User: The target is the hinge domain of Caenorhabditis elegans structural maintenance of chromosomes protein 1: SVYGRLVDLCQPSHKRFNIATTKILQKHMNSIVCDTEETAAKAIVYLKDHRYPPETFLPNDALVVNPLNEKLREIKKPAGVKLVFDVINPQHQAARKALQFVCGNALVCESQEDAKQLA

The starting design is a 73-residue minibinder: NKVLDLFLEAKRLAKDEVRKQLDDDIKNIEYSAALWFDNFTGEHTVTLFAFDGDDPDDDKAIAEVSISIKDPN

This is the structural model for those sequences.
Amino acid sequence: SVYGRLVDLCQPSHKRFNIATTKILQKHMNSIVCDTEETAAKAIVYLKDHRYPPETFLPNDALVVNPLNEKLREIKKPAGVKLVFDVINPQHQAARKALQFVCGNALVCESQEDAKQLA
Amino acid sequence: NKVLDLFLEAKRLAKDEVRKQLDDDIKNIEYSAALWFDNFTGEHTVTLFAFDGDDPDDDKAIAEVSISIKDPN
């Protein structure tokens, strides 16, 4: 199954995270999330036959993700530090793995000064 | 599937290249892959993101390699 573009399958929990969401997704923002490499290959045949523009595919079976670092959720100073993964809601369960792959353990902060402190 | 075969070949080549770039001390390499196709050139590209499988706390790729194979017409 093809689920859609990553940006369309995810929504930040609040507008204040829109910029962070855009930065973390970056080059994968318009990547097409699907279940398998075989599905991606079949979709590419379709794109080729219909002369669609180039596309990038993120097949879930080709992705490896590690458990999130729970210690990062315990950071109290500076205040307002969160895992980016926690502030972006997958709107389809199948997008969760691709989102986790892109986000990793990246953190979002309220200000640039707070980001420097985290290092 | 001809397209899948091209991606599998590119993936194998990318894994070989990752191994050339990395220290032999890294025993368990885990890979994530992105697939890309350019309809204008016929280019099939795999990008591999390699990770140390024995270091679950590190979420940054230790190598990122792209290999392209052009579909012969």

Where does it sit?

Reply: Its first strand makes backbone hydrogen bonds with target Glu55, Phe57 and Ala62, while its first helix lies against the target helix bearing Glu37, Ala41 and Ile44. All structures here, and the effect of every sequence change, are inferred by computation rather than measured.

User: Binder Phe7, in the first helix, rests against target Ile44. Explain what Phe7 to His does to binding.

Reply: It is predicted to impair binding severely. No reliable pose emerges, perhaps because the smaller, polar ring covers isoleucine poorly.

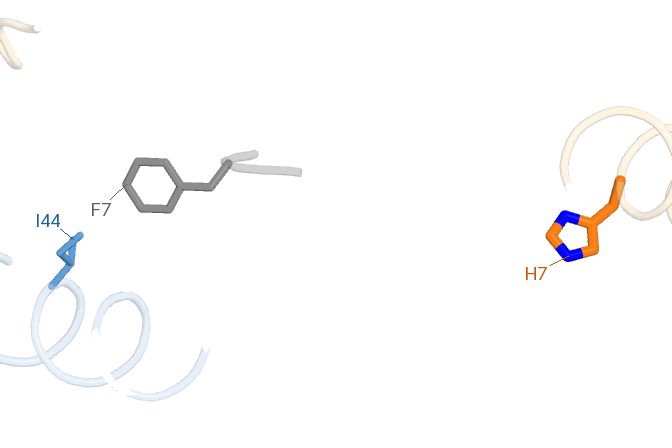
Phe7 to His is overlaid on the earlier pose, with the old side chain gray, the new one orange and target Ile44 blue. The close-ups each come from a single predicted structure, whose polar contacts are dashed; a bond that most other predictions lack is treated as absent in the text.

User: Binder Asp38, in the first strand, touches target Pro54. In a binder loop, Asp57 has no steady partner, while Asp59 contacts target Gly104 and hydrogen-bonds to the Asn105 backbone. Do Asp38 to Asn, Asp57 to Gln and Asp59 to Pro improve affinity?

Reply: No, predicted affinity drops sharply, and the binder's placement becomes uncertain. Proline may disrupt the loop's hydrogen bonding, though the three effects are entangled.

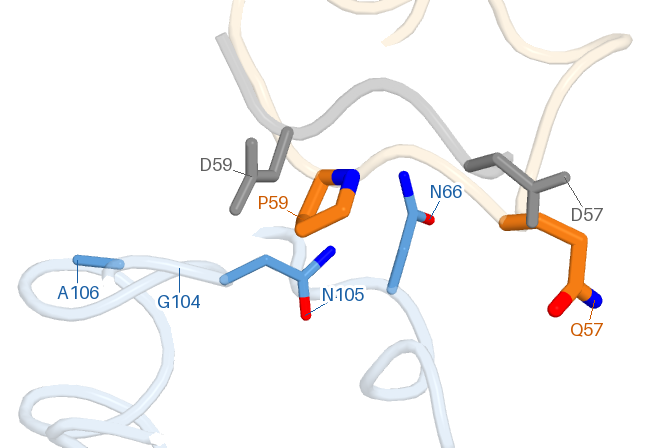
Asp59 to Pro and Asp57 to Gln appear with target Asn66, Gly104 and Asn105.

User: Binder Val3 meets target Ala41, Ile44 and Val45. On the binder's strands, Ala33 pairs with target Ala62 and Phe49 touches target Phe101. What do Val3 to Tyr, Ala33 to Gly and Phe49 to Tyr do to the strength of the complex?

Reply: They greatly weaken the modelled complex, leaving no dependable pose. Tyr3 might crowd the helices, or glycine might loosen the strand.

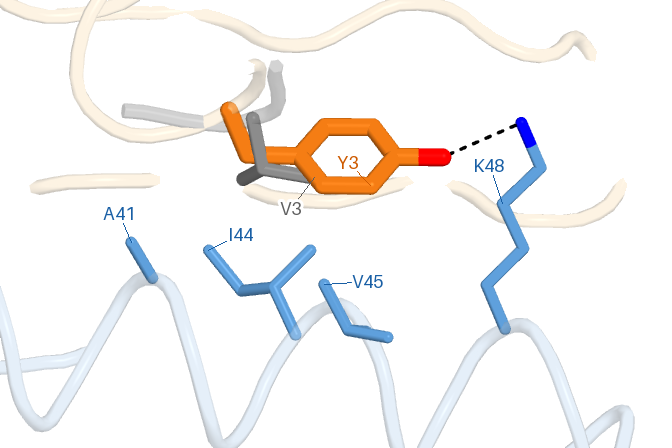
Val3 to Tyr is shown with target Ala41, Ile44 and Val45.

User: Lys11, on the binder's helix, forms a salt bridge with target Glu37. Does the Lys11 to Thr mutant show enhanced affinity?

Reply: No, computed affinity is much diminished, with no clear docking. Threonine is short and uncharged, so losing the bridge is the likely cause.

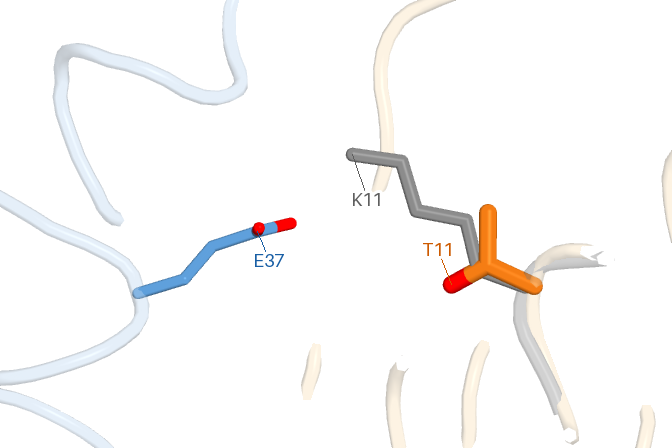
Lys11 to Thr is overlaid on the earlier pose beside target Glu37.

User: Ser32, in the binder's first strand, touches target Leu63 and Phe101 and hydrogen-bonds to the Val64 backbone. Evaluate Ser32 to Tyr.

Reply: It is expected to underperform the starting design by far. The pose is unresolved, but a large ring probably cannot fit where serine's hydroxyl sits.

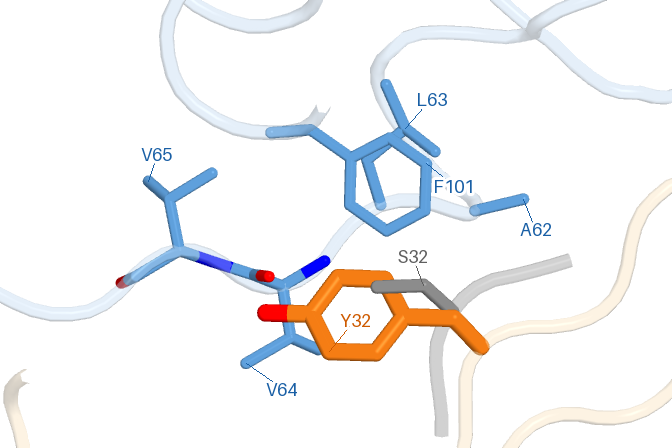
Ser32 to Tyr is overlaid on the earlier pose near target Leu63, Val64 and Phe101.

User: Further along that strand, Leu35 contacts target Glu37 and Pro59 and pairs with Phe57. Explain what Leu35 to Glu does to binding.

Reply: It greatly impairs predicted binding, and no trustworthy pose remains. A partly buried negative charge beside target Glu37 would plausibly be costly.

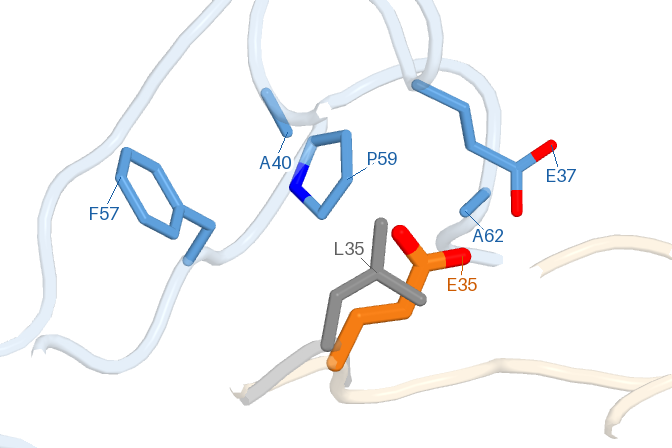
Leu35 to Glu appears with target Glu37, Phe57 and Pro59.

User: Binder Trp36 lies over target Pro54, Glu55 and Thr56, and second-strand Phe49 and Phe51 meet target Phe101. Do Trp36 to Arg, Phe49 to Tyr and Phe51 to Tyr improve affinity?

Reply: Yes, predicted affinity improves, and this becomes the working design. Tyr49 stays against target Phe101, while Arg36 and Tyr51 only graze the old partners, so the contacts do not explain the gain. Tyr49 now seems a less likely culprit in its earlier combination.

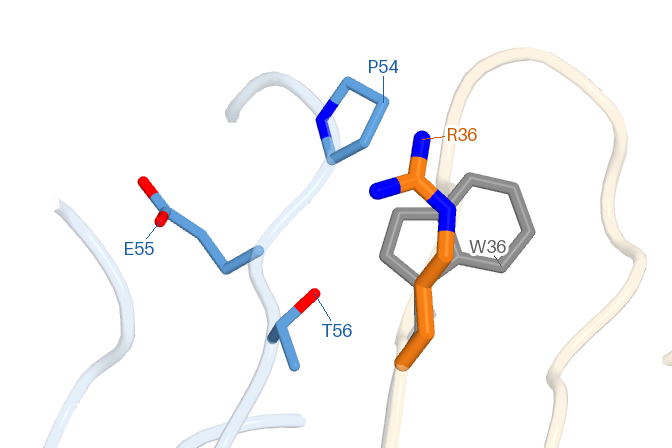
Trp36 to Arg is shown with target Pro54, Glu55 and Thr56.

User: Binder Asn1 brushes target Ala41 and Lys42, binder Leu4 meets target Glu37 and Glu38, and binder Ser32 still bonds to target Val64. What do Asn1 to Trp, Leu4 to Asn and Ser32 to Val do to the complex?

Reply: They are predicted to weaken it greatly. Trp1 finds no steady partner, Asn4 hardly reaches the target, and Val32 packs but loses the hydrogen bond. These losses may outweigh new bonds from binder Asn39 to the backbone of target Leu47 and Tyr52.

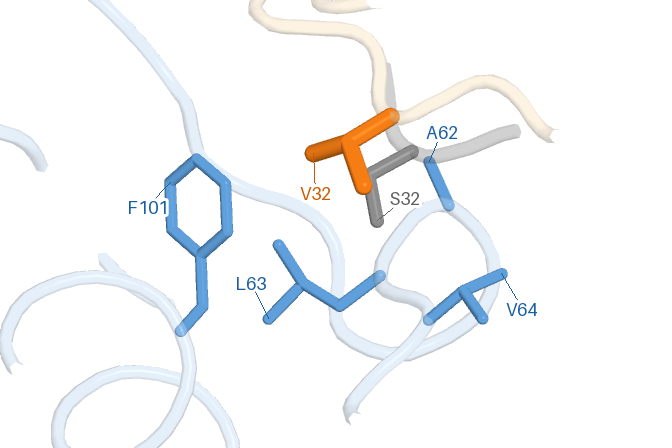
Ser32 to Val appears with target Leu63, Val64 and Phe101.

User: In the binder's first strand, Ala33 pairs with target Ala62, Arg36 skims target Pro54 through Thr56, and Phe37 contacts target Ile44, Leu47 and Lys48 while pairing with Glu55. Do Ala33 to Phe, Arg36 to His and Phe37 to Asp enhance affinity?

Reply: No, modelled affinity is far lower, without a settled pose. Putting a charge on the hydrophobic patch under Phe37 is one plausible cause.

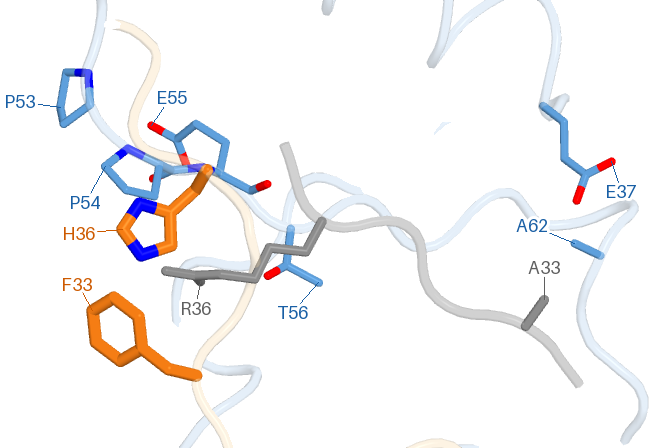
Ala33 to Phe and Arg36 to His are overlaid on the earlier pose near target Pro54, Thr56 and Ala62.

User: Evaluate binder Phe37 to Tyr alone, on that same patch.

Reply: It is expected to outperform the working design by a wide margin, and replaces it. Tyr37 keeps target Ile44, Lys48 and the Glu55 pairing. Elsewhere, binder Arg36 settles against target Thr56 and binder Tyr49 hydrogen-bonds to target His28, although binder Phe40 leaves target Pro53. The benefit may come from a subtle reseating of the sheet.

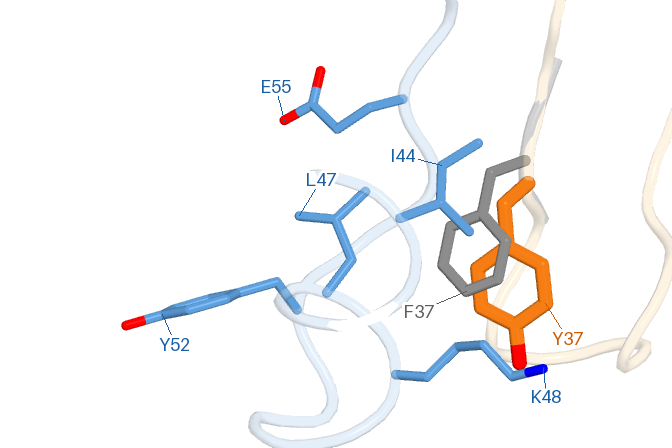
Phe37 to Tyr is shown with target Ile44, Leu47, Lys48 and Glu55.

User: Glu64, in the binder's third strand, forms a salt bridge with target Lys27. Does Glu64 to Gln improve affinity?

Reply: No, predicted affinity is about steady, and Glu64 stays. Glutamine makes only faint contact with the lysine, suggesting that this bridge contributes little.

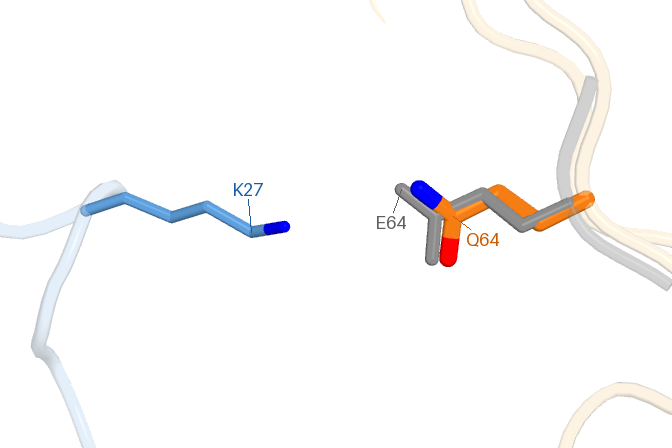
Glu64 to Gln appears beside target Lys27.

User: Binder Val3 sits against the target helix, binder Ala34 grazes target His28 and Thr56 through Leu58, and binder loop residue Asn39 brushes target Arg51, Tyr52 and Pro54. What do Val3 to Phe, Ala34 to His and Asn39 to Lys do to the complex?

Reply: They weaken it drastically in the prediction, which offers no firm pose. The rings may be too bulky, or the lysine may repel target Arg51.

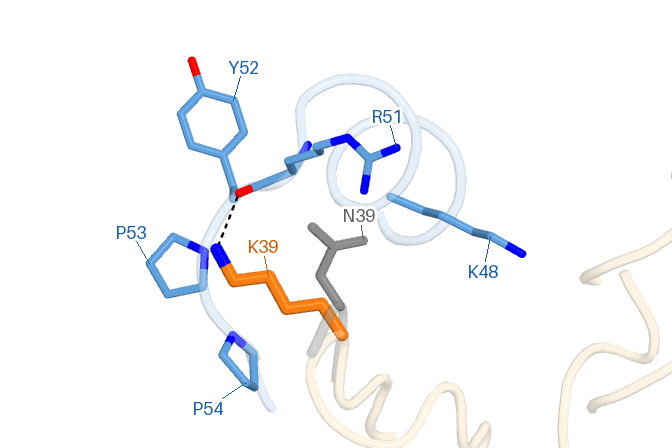
Asn39 to Lys is shown with target Arg51, Tyr52 and Pro54.

User: Beside the lightly engaged binder Ala34, Leu35 meets target Glu37 and Pro59, and binder Asp38 touches target Pro54. Do Ala34 to Gly, Leu35 to Arg and Asp38 to Phe enhance affinity?

Reply: No, computed affinity falls steeply and docking is unreliable. Together with the glutamate mutant, this suggests that position 35 dislikes either charge, though the other substitutions may contribute.

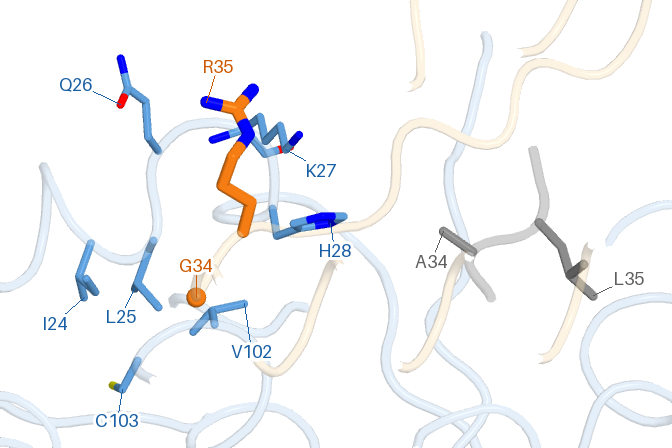
Leu35 to Arg and Ala34 to Gly are overlaid on the earlier pose with target Lys27, His28 and Val102.

User: Leu8, on the binder's helix, has no steady target contact. Binder Leu35 touches target Glu37 and Pro59, and binder Tyr37 touches target Ile44 and Lys48. Evaluate Leu8 to Asn, Leu35 to Val and Tyr37 to Phe.

Reply: This mutant is predicted to outperform the working design, and all three substitutions carry forward. Val35 keeps only its backbone pairing, Phe37 retains tyrosine's contacts, and Asn8 stays unengaged. Binder Phe7 gains target Ala41, binder Asn39 bonds to the target Leu47 backbone, and binder Asp71 closes on target Lys48, while binder Val3 loses target Val45. Since tyrosine alone was favored earlier, the gain may come from the other two substitutions or from the combination.

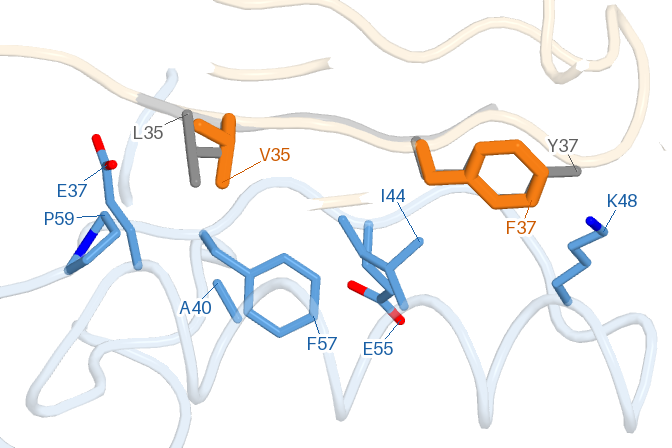
Leu35 to Val and Tyr37 to Phe appear with target Ile44, Lys48, Phe57 and Pro59.

User: Binder loop residue Asp55 just reaches target Asn66. Explain what Asp55 to Thr does to binding.

Reply: It leaves predicted binding essentially unchanged and is not kept. Thr55 has no steady partner, while the backbone of binder Asp57 gains a hydrogen bond to target Asn105. Position 55 seems peripheral.

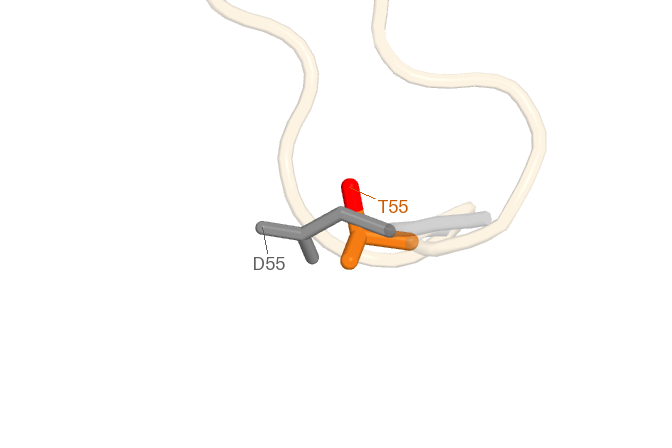
Asp55 to Thr is shown with no target residue close enough to draw.

User: Binder Lys11 bridges to target Glu37, binder Phe37 covers target Ile44 and Lys48, and binder loop residue Pro56 skims target Asn66. Do Lys11 to Asn, Phe37 to His and Pro56 to Gln improve affinity?

Reply: No, expected affinity drops heavily, with no convincing pose. Losing the bridge could suffice, as the threonine mutant suggests, and a polar ring at 37 may add to the cost.

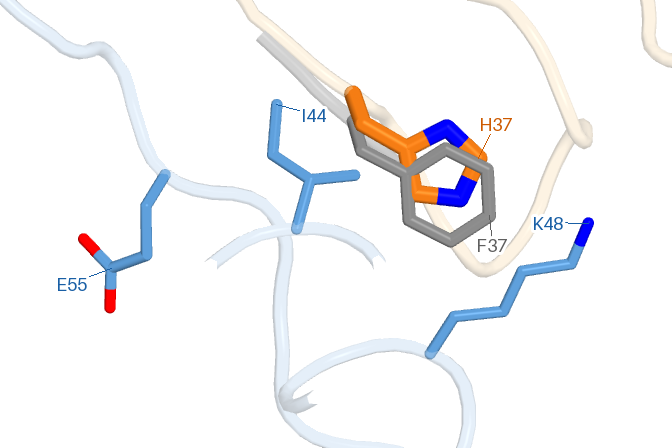
Phe37 to His appears with target Ile44, Lys48 and Glu55.

User: Binder Phe7 rests on target Ala41 and Ile44, first-strand Glu30 grazes target Val64 and Asn66, and binder loop residue Thr41 has no steady partner. What do Phe7 to Tyr, Glu30 to Lys and Thr41 to Lys do to the complex?

Reply: They greatly weaken the modelled complex, and its arrangement is uncertain. Position 7 may again resist polarity, but the lysines cannot be excluded.

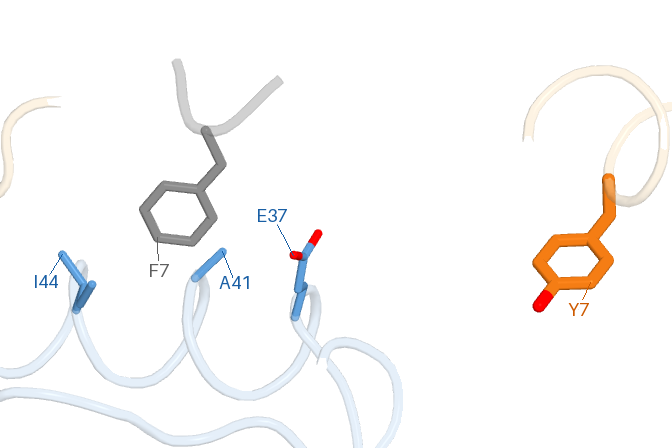
Phe7 to Tyr is overlaid on the earlier pose near target Glu37, Ala41 and Ile44.

User: Binder loop residue Asp57 lightly contacts target Asn105. Does Asp57 to Gln alone enhance affinity?

Reply: No, predicted affinity is comparable, so Asp57 stays. Glutamine hydrogen-bonds to target Asn69 without evident benefit. This points to Asp38 to Asn or Asp59 to Pro as the trouble in the earlier combination, although the background differs.

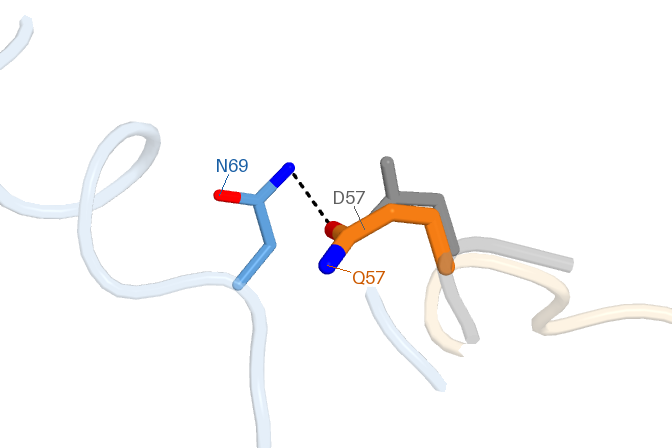
Asp57 to Gln is shown beside target Asn69.

User: Which design ranks best overall?

Reply: The one carrying Leu8 to Asn, Leu35 to Val, Trp36 to Arg, Phe49 to Tyr and Phe51 to Tyr. Its interface is confidently modelled, and it is predicted to bind far better than the start: NKVLDLFNEAKRLAKDEVRKQLDDDIKNIEYSAAVRFDNFTGEHTVTLYAYDGDDPDDDKAIAEVSISIKDPN

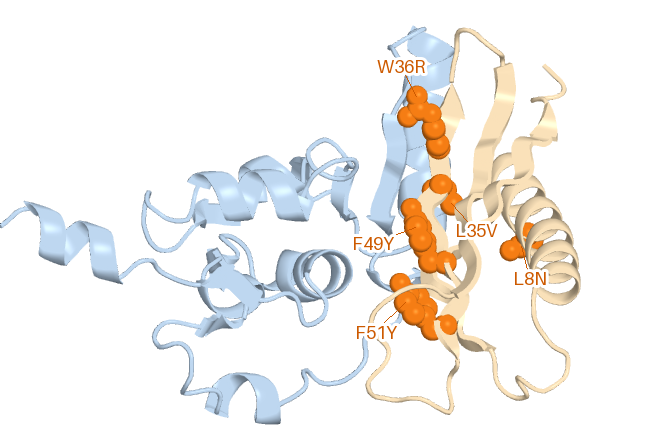
The final complex shows the target in pale blue and the binder in pale orange, with side chains that differ from the start as orange spheres.

User: What does this target want from a binder?

Reply: The predictions favor a strand that pairs with target Glu55, Phe57 and Ala62, beside a helix offering nonpolar Phe7 to target Ile44 and positively charged Lys11 to target Glu37. On that binder strand, they favor a small hydrogen-bonding serine at 32, valine or leucine at 35, and phenylalanine or tyrosine at 37, against target Ile44 and Lys48. Binder Arg36, Tyr49 and Tyr51 are supported only as a group, while positions 55, 57 and 64 tolerate the neutral polar replacements tried.

The clearest things to avoid in the binder are a polar ring at 7, loss of the charge at 11, bulk at 32 and a negative charge at 35. Large rings at 3, arginine at 35, aspartate or histidine at 37 and proline at 59 also look unfavorable, though that evidence comes only from combined substitutions.